The binder covers a patch of a lipocalin-like domain-containing protein from Bacteroidota, where loops, strands and a short helical stretch present acidic, basic and hydrophobic side chains close together. It is an antibody Fv, with residues numbered sequentially along each chain. Every structure here, and every gain, loss or tie, is a computational estimate rather than a measurement.

Target sequence: MDVQNISGSYVYRSLLNSPYLGEDFYKLKFGEGLMTITQQENGDFTGDFDMGDNYLMTLEGTVYNDGTNTNFKMRAIGVDTTPTKGWIYDYQGIVVPDWPNGIDQILTVVGSVIRVVDHGISKAGVTATFYMVYRG

Starting heavy and light chains: VH: EVQLQQSGAELVKAGASVKLSCPASGLSFTFYSMHWVKQRPEQGLEWIGRIDIKYGDAKFDPKFQGKATITADTSSNTAYLQLSSLTSEDTAVYYCAREYENALLYWGQGTTLTVSS VL: DIQMTQSSSSFSVSLGDRVTITCKATEDISTRLAWYQQKPGSAPRLLISGASSLATGVPSRFSGSGSGKDYTLSITSLQTEDVATYYCQQGRGATDTFGGGTKLEIK

Backbone model:
């Protein structure tokens, strides 16, 4: 009941975690698209992830307050009728806290994503950093 | 199934331009990059460039700057390689290939370009 | 630009041999390396991505290893269908340069 409501539409991006500053930014892109979240009062939520070109995933997760942060956990599962069939990704992170003196602050979630299963030549266990930026 | 059905062989005069096509199917056209690769007779592979189709951003090997242009048409799911000011050095097989997870997983059959004087 | 050098342009080999092909980058490429096999008259075929990840349908006698600037492709128990030219390709930089190729020939 006392969890932050994060329902809405988000711009999602994720980037591979490269320690090499000179690595081309194009090569870091892990995922991007629009996420829509529908949260219940208990913090549980469902949603959709649309990456374009009929690349769709369904989202299930939860947010909860641990006294310090609003924590975010989510699983994305590919939609069987699309090229994402069999894809599974897990997410963990936090809702970014507001700054007292911030300007134009936008609701944002940040954290880590992991590929749970192999698909094609994409190996399970690869991790990236993600953010979701509220858009309405 | 992913398919890259490259256009047929081309015979073109030196000094002219040519535009090679690579219609693609079976994989999101805009989500994955398209690359072009040159191979002269009995020579190795040369990377020409790639295009990030969603944003229209192309990158080229410096050797092909000014020689090659890479474009894509999302209405026909077709990528193109244009070569200008053709010389005998441009006689080669040209492959299109689709990037998946930072490797070229799917390749077209190649288009043979012959430049005549 | 990151340049790739394959140490030998060709090897004479016998069926059943273990073959090792090497590839060296001018800069650290952080395992952003792929290996391709090409037979005469055909397009290249992806064998290995990420320096060591075997592509679907590639026989387990192929393996890749390496880090930093130095990478290897190994073929155990060479078969007749493995006679081909092998290329490495780096994918770290803004350009995706190939090595010069290594051709395997049966003696």
């Amino acid at each position: 009941m006392d969890v932050q409501n994060i329902s809405g539409s988000y711009v999602y991006r994720s980037l591979l975690n490269s320690p090499y500053l000179g690595e081309d930014f194009y090569k870091l892109k892990f995922g991007e698209g629009l996420m829509t979240i529908t949260q219940q009062e208990n913090g549980d939520f469902t949603g959709d992830f649309d990456m374009g070109d009929n690349y769709l995933m369904t989202l299930e997760g939860t947010v909860y307050n641990d006294g310090t942060n609003t924590n975010f956990k989510m699983r994305a599962i590919g939609v069987d009728t699309t090229p994402t069939k069999g894809w599974i990704y897990d997410y963990q992170g936090i809702v970014v806290p507001d700054w007292p003196n911030g300007i134009d602050q936008i609701l944002t979630v940040v954290g880590s994503v992991i590929r749970v299963v192999d698909h094609g030549i994409s190996k399970a266990g690869v991790t990236a950093t993600f953010y979701m930026v509220y858009r309405g | 199934e992913v398919q890259l059905q490259q256009s047929g062989a081309e015979l073109v005069k030196a000094g002219a331009s040519v535009k090679l096509s690579c219609p693609a199917s079976g994989l999101s056209f805009t989500f994955y990059s398209m690359h072009w690769v040159k191979q002269r007779p009995e020579q190795g592979l040369e990377w020409i460039g790639r295009i990030d189709i969603k944003y229209g951003d192309a990158k080229f090997d410096p050797k092909f700057q000014g020689k090659a242009t890479i474009t894509a048409d999302t209405s026909s799911n077709t990528a193109y390689l244009q070569l200008s000011s053709l010389t005998s050095e441009d006689t080669a097989v040209y492959y299109c290939a689709r990037e998946y997870e930072n490797a070229l997983l799917y390749w077209g059959q190649g288009t043979t370009l012959t430049v005549s004087s | 630009d990151i340049q790739m050098t394959q140490s030998s342009s060709s090897f004479s080999v016998s069926l059943g041999d273990r073959v090792t092909i090497t590839c060296k980058a001018t800069e650290d490429i952080s395992t952003r390396l792929a290996w391709y096999q090409q037979k005469p008259g055909s397009a290249p075929r992806l064998l290995i991505s990420g320096a060591s990840s075997l592509a679907t349908g590639v026989p387990s006698r192929f393996s890749g290893s390496g880090s930093g600037k130095d990478y290897t492709l190994s073929i155990t128990s060479l078969q007749t269908e493995d006679v081909a030219t092998y290329y490495c390709q780096q994918g770290r930089g803004a350009t995706d340069t190939f090595g010069g190729g290594t051709k395997l020939e049966i003696k």

Each mutant is compared with the parent sequence, meaning the best design at that point.

## Mutant 1: heavy-chain S28G, light-chain A55L

Heavy-chain Ser28, in CDR-H1, hydrogen-bonds to target Asp53 and lies against it and target Tyr55. Light-chain Ala55, in CDR-L2, only grazes target Ile121. Per the model, the pair probably boosts affinity, and both substitutions enter the parent sequence.

Gly28 bonds to target Tyr55 through its backbone, and Leu55 rests on Ile121. Heavy-chain Phe29 gains a backbone bond to Asp53, and heavy-chain Phe31 reaches target Trp87, while light-chain Asp28 loses its bond to target Tyr20. A better-seated loop, fuller cover of Ile121, or both could explain the gain.

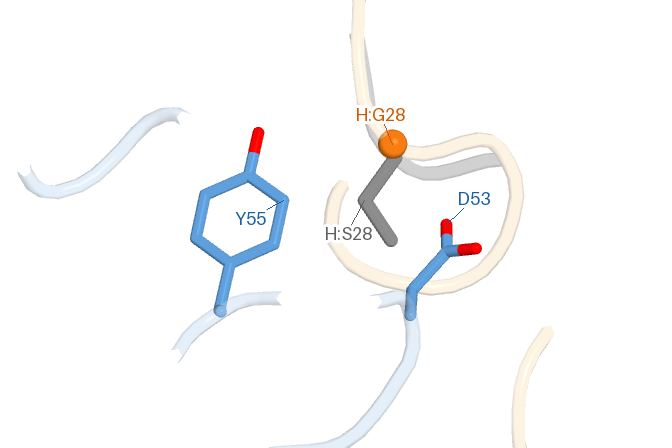
Heavy-chain S28G beside target Asp53 and Tyr55, with the old side chain gray, the new one orange and target residues blue. Throughout, dashed lines are the polar contacts of just the one model drawn; the text goes by what most predictions agree on, which may be fewer bonds.

## Mutant 2: heavy-chain F29A/E101L

Phe29 bonds to target Asp53 through its backbone. Glu101, in CDR-H3, forms a salt bridge with target Arg115, touches target Ile121 and hydrogen-bonds to target Ser122. This mutant's predicted grip is far looser than before, and it is dropped.

It has no reliable modelled placement, so new contacts cannot be read. Leucine cannot make the polar bonds of glutamate, and removing the Phe29 ring may unsettle CDR-H1. Either could be responsible.

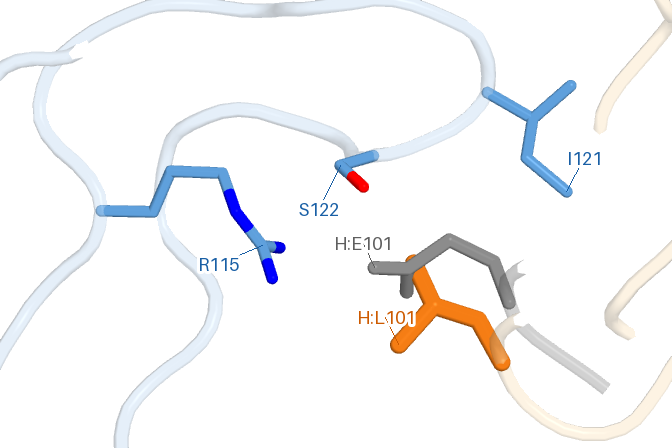
Heavy-chain E101L with target Arg115, Ile121 and Ser122.

## Mutant 3: heavy-chain S33T/Y100N

Ser33, in CDR-H1, brushes target Tyr26, and Tyr100, in CDR-H3, leans on target Ile121. In the prediction, the mutant looks like neither a better nor a worse binder, so the parent sequence stays.

Thr33 hydrogen-bonds to Tyr26 and Asn100 still touches Ile121, while the Gly28 backbone bond shifts from target Tyr55 to Asp53. Position 100 seems not to need an aromatic ring, though opposing effects could be cancelling.

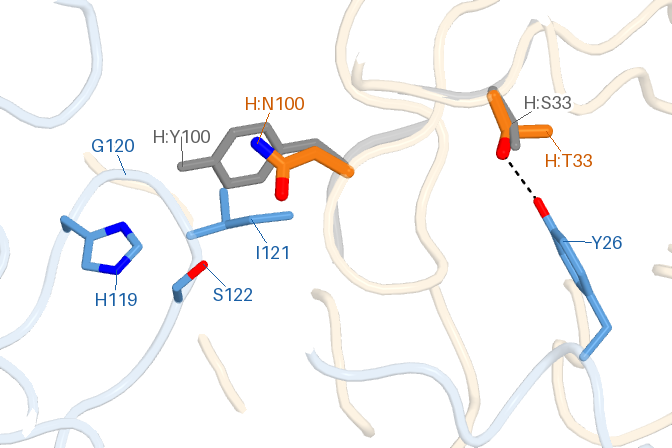
Heavy-chain S33T/Y100N with target Tyr26 and the stretch from His119 to Ser122.

## Mutant 4: heavy-chain F31W

Phe31, in CDR-H1, nestles against target Met51, Tyr55 and Trp87. The computed verdict on F31W is probably a worse binder, and it is not kept.

Trp31 retains Met51 and adds a backbone bond to target Asp53, but leaves Tyr55 and Trp87. Heavy-chain Gly28 and Phe29 also lose their backbone bonds to the target. The larger ring likely fits this hydrophobic spot less well and displaces the loop.

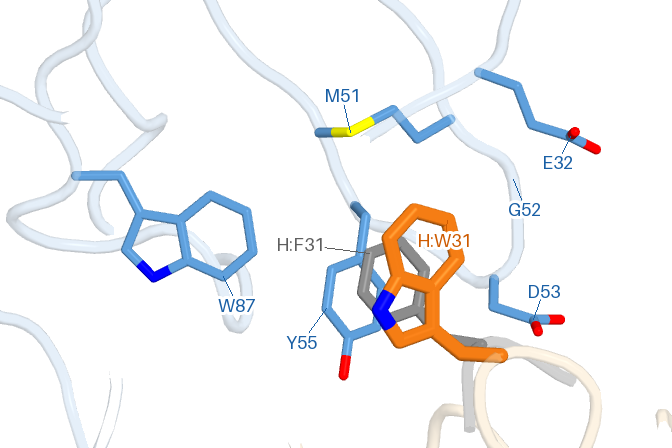
Heavy-chain F31W among target Glu32, Met51, Gly52, Asp53, Tyr55 and Trp87.

## Mutant 5: light-chain R92K

In the parent sequence, Arg92 of CDR-L3 only skims target Gly22, Glu23, Asp24 and Lys27. Per the model, R92K probably does not alter affinity, and arginine stays.

Lys92 lies against Glu23 and forms a backbone-to-backbone bond with Asp24. Both side chains put a flexible positive charge beside an acidic loop, which may make them interchangeable.

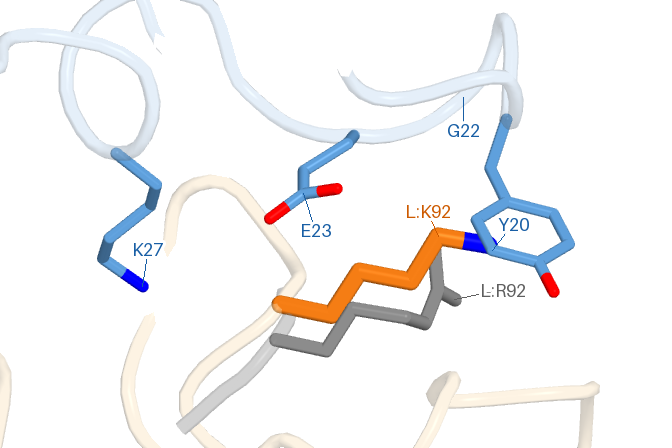
Light-chain R92K near target Tyr20, Gly22, Glu23 and Lys27.

## Mutant 6: heavy-chain S33D/N102F

Ser33 makes only faint contact with target Tyr26, as does Asn102 of CDR-H3 with target Lys27. The mutant's modelled grip is tighter than before, and both substitutions are carried forward.

Asp33 hydrogen-bonds to Tyr26, and Phe102 settles against target Leu16 and Lys27. Light-chain Arg92 gains a salt bridge to target Glu23 and light-chain Arg32 a bond to the Lys27 backbone, while heavy-chain Arg50 loses its bridge to target Asp24. The new ring plausibly buries leucine and the hydrocarbon stem of lysine, but its contribution cannot be separated from that of Asp33.

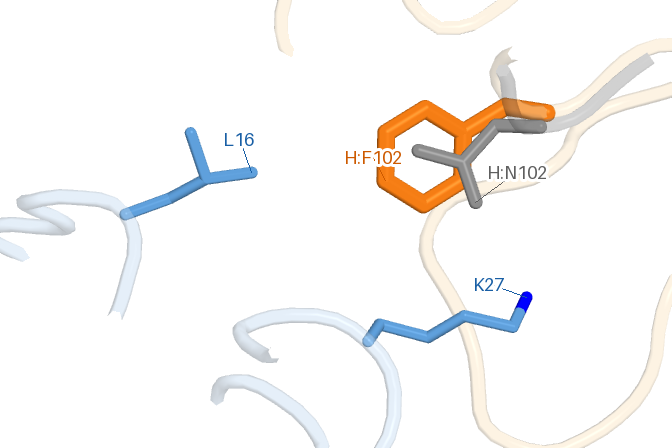
Heavy-chain N102F with target Leu16 and Lys27.

## Mutant 7: heavy-chain Y100Q

Tyr100 rests its ring on target Ile121. The Y100Q mutant looks like a better binder in the prediction and becomes the parent sequence.

Gln100 keeps the Ile121 contact, and light-chain Arg32 loses its bond to the backbone of target Lys27. These contacts do not explain the gain. Together with the tolerated asparagine in mutant 3, it suggests that a slimmer polar side chain is enough here.

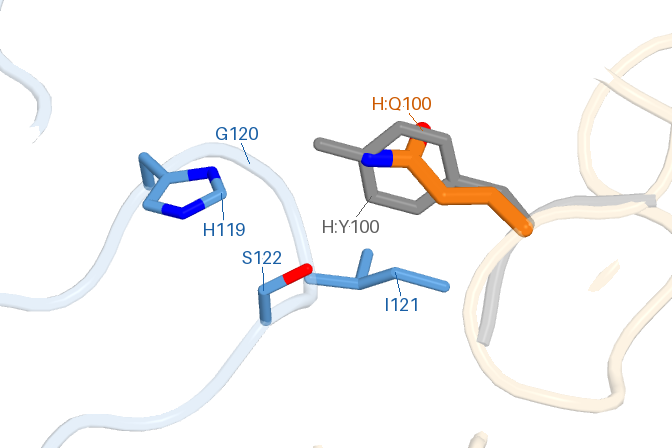
Heavy-chain Y100Q beside target His119, Gly120, Ile121 and Ser122.

## Mutant 8: heavy-chain G28D/Y55L

Gly28 bonds to target Tyr55 through its backbone. The heavy chain's own Tyr55, in CDR-H2, lies against target Glu32 and hydrogen-bonds to it. The calculation marks this pair as probably a far worse binder, and it is discarded.

No dependable bound arrangement emerges. Asp28 would bring negative charge near target Asp53, and leucine lacks a hydroxyl for Glu32. Both are plausible causes, and neither is tested alone.

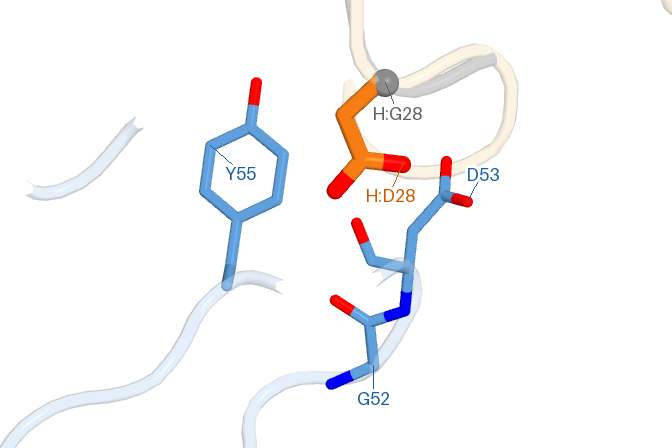
Heavy-chain G28D laid onto the earlier design's pose, near target Gly52, Asp53 and Tyr55.

## Mutant 9: heavy-chain E101R

Glu101 pairs with target Arg115, bonds to target Ser122 and touches target Ile121. Per the model, E101R probably lowers affinity, so glutamate stays.

Arg101 still lies against Ile121 and Ser122, but the hydrogen bond is gone and its positive charge sits close to Arg115. Trading attraction for repulsion is the likely cost.

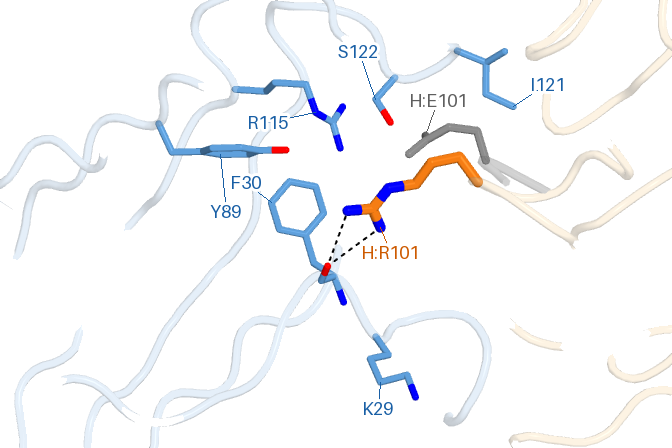
Heavy-chain E101R with target Arg115, Ile121, Ser122 and neighbouring residues.

## Mutant 10: heavy-chain E101D, light-chain S53N

Glu101 again starts from its bonds to target Arg115 and Ser122, while light-chain Ser53, in CDR-L2, just reaches target Lys123. The predicted grip is no tighter or looser than before, and neither substitution is kept.

The shorter Asp101 touches target Ile121 and Ser122 but loses the salt bridge and hydrogen bond. Asn53 meets Lys123, and heavy-chain Gln100 gains bonds to Ser122 and the backbone of target His119. The bridge thus appears dispensable here, perhaps because the negative charge remains and new contacts compensate.

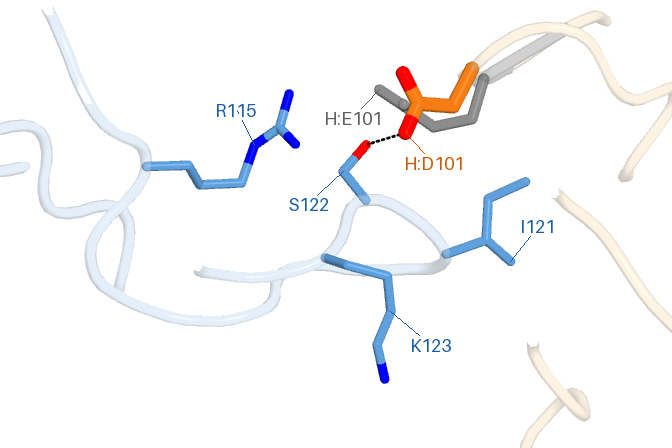
Heavy-chain E101D with target Arg115, Ile121, Ser122 and Lys123.

## Mutant 11: heavy-chain D52N, light-chain S49R

Asp52, in CDR-H2, hydrogen-bonds to target Tyr26 and forms a salt bridge with target Lys29. Ser49, in the light-chain framework, lightly touches target Ile121. As modelled, the mutant looks about as good a binder as the parent sequence, which is retained.

Asn52 keeps the Tyr26 contacts but gives up the bridge. Arg49 lies along Ile121 and bonds to its backbone. Loss and gain may balance, or both may be minor.

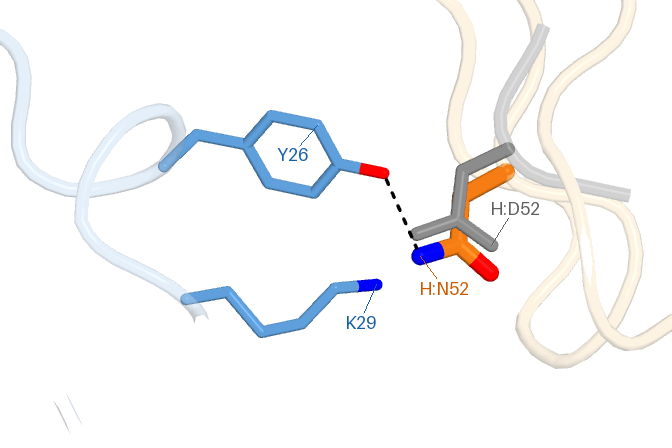
Heavy-chain D52N with target Tyr26 and Lys29.

## Mutant 12: light-chain R32L/L55F

Arg32, in CDR-L1, forms a salt bridge with target Glu23, and Leu55 covers target Ile121. The computed call is probably a worse binder, and the pair is rejected.

Leu32 finds no lasting partner, while Phe55 stays on Ile121. Hydrogen bonds to the target from heavy-chain Gly28, heavy-chain Asp52 and light-chain Gly93 also vanish. The missing bridge is a likely cause, though the bulkier Phe55 could also shift the binder.

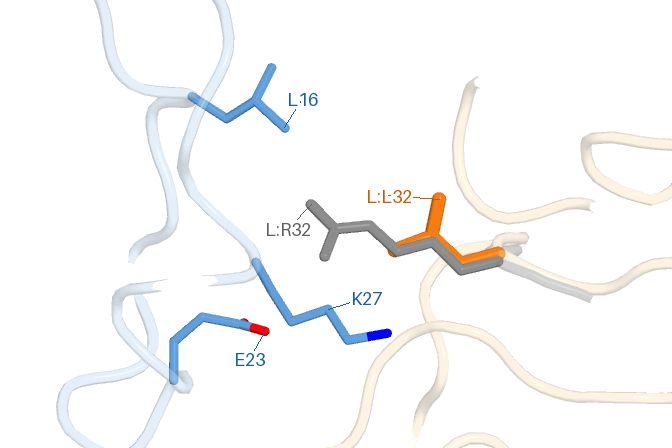
Light-chain R32L near target Leu16, Glu23 and Lys27.

## Mutant 13: light-chain S53Y/A94K

Ser53 sits at the edge of target Lys123, and Ala94, in CDR-L3, contacts target Asp24. Per the model, the pair probably leaves affinity unchanged, and it is not adopted.

Tyr53 lies against Lys123, and Lys94 touches Asp24 without forming a salt bridge. Light-chain Asp28 regains its bond to target Tyr20, while light-chain Gly93 loses its backbone bond to target Lys27. These contacts may be too exposed to add much.

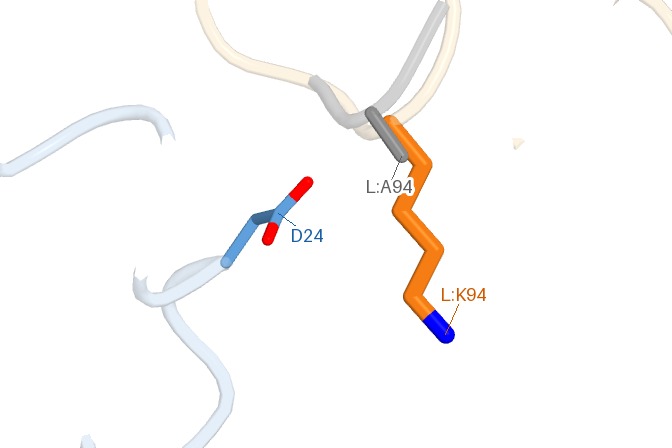
Light-chain A94K beside target Asp24.

## Mutant 14: heavy-chain F31W/E101A

Phe31 sits against target Met51, Tyr55 and Trp87, and Glu101 engages target Arg115, Ile121 and Ser122. The predicted grip is far looser than before, so the parent sequence stands.

Trp31 keeps Met51 and Tyr55 but misses Trp87, and Ala101 touches only Ile121. Contacts gained elsewhere, including a bridge from heavy-chain Arg50 to target Asp24, do not make up the difference. F31W alone was unfavorable in an earlier parent sequence, and stripping the polar bonds from position 101 probably deepens the loss.

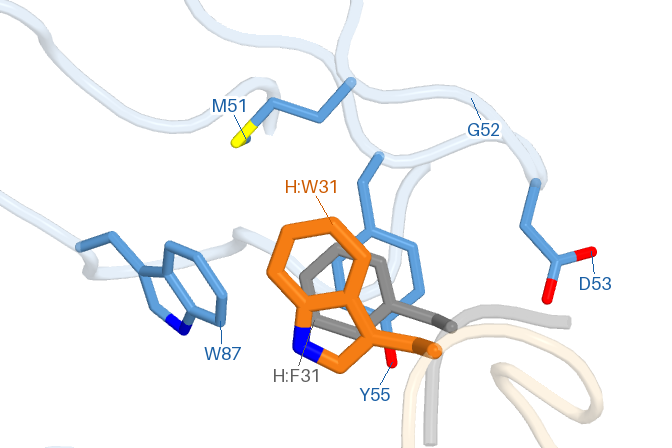
Heavy-chain F31W among target Met51, Gly52, Asp53, Tyr55 and Trp87.

## The resulting design

The best design is mutant 7, carrying heavy-chain S28G/S33D/Y100Q/N102F and light-chain A55L. It is predicted to bind far better than the starting design, with a confidently modelled interface.

Final heavy and light chains: VH: EVQLQQSGAELVKAGASVKLSCPASGLGFTFYDMHWVKQRPEQGLEWIGRIDIKYGDAKFDPKFQGKATITADTSSNTAYLQLSSLTSEDTAVYYCAREQEFALLYWGQGTTLTVSS VL: DIQMTQSSSSFSVSLGDRVTITCKATEDISTRLAWYQQKPGSAPRLLISGASSLLTGVPSRFSGSGSGKDYTLSITSLQTEDVATYYCQQGRGATDTFGGGTKLEIK

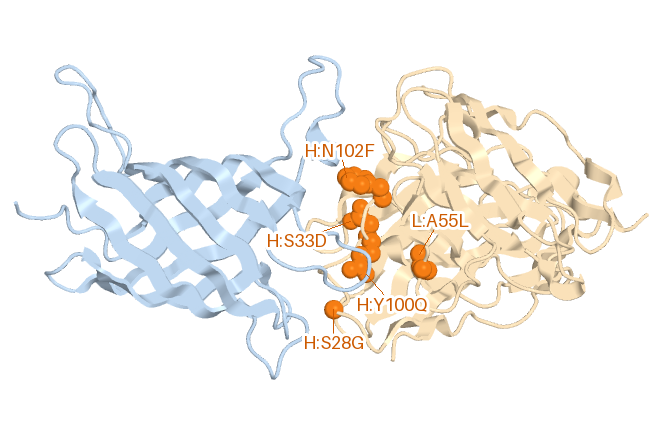
The whole final complex, with the target pale blue, the binder pale orange and side chains that differ from the start as orange spheres.

## What this target wants

The predictions favor hydrophobic side chains of fitting size: heavy-chain Phe31 against target Met51, Tyr55 and Trp87, heavy-chain Phe102 against target Leu16 and Lys27, and light-chain Leu55 on target Ile121. Glutamine is preferred to tyrosine at heavy-chain position 100. In CDR-H1, the favored arrangement has Gly28 and its neighbours bonding through their backbones to target Tyr55 and Asp53, and Asp33 bonding to target Tyr26. Gly28, Asp33, Phe102 and Leu55 each arrived as half of a pair, so their individual worth is uncertain.

Around these, the predictions favor complementary polar groups: an acid at heavy-chain 101 facing target Arg115, light-chain Arg32 facing target Glu23, and heavy-chain Tyr55 bonding to target Glu32. Heavy-chain Lys54 and light-chain Asp96 also form modelled salt bridges, to target Glu32 and Lys27, but were never varied. Light-chain positions 53, 92 and 94 appear tolerant.

The clearest things to avoid are tryptophan at heavy-chain 31 and arginine at heavy-chain 101. Nonpolar residues at heavy-chain 101 or 55 or at light-chain 32, and heavy-chain F29A or G28D, are also suspect, though each was predicted to weaken binding only alongside another substitution.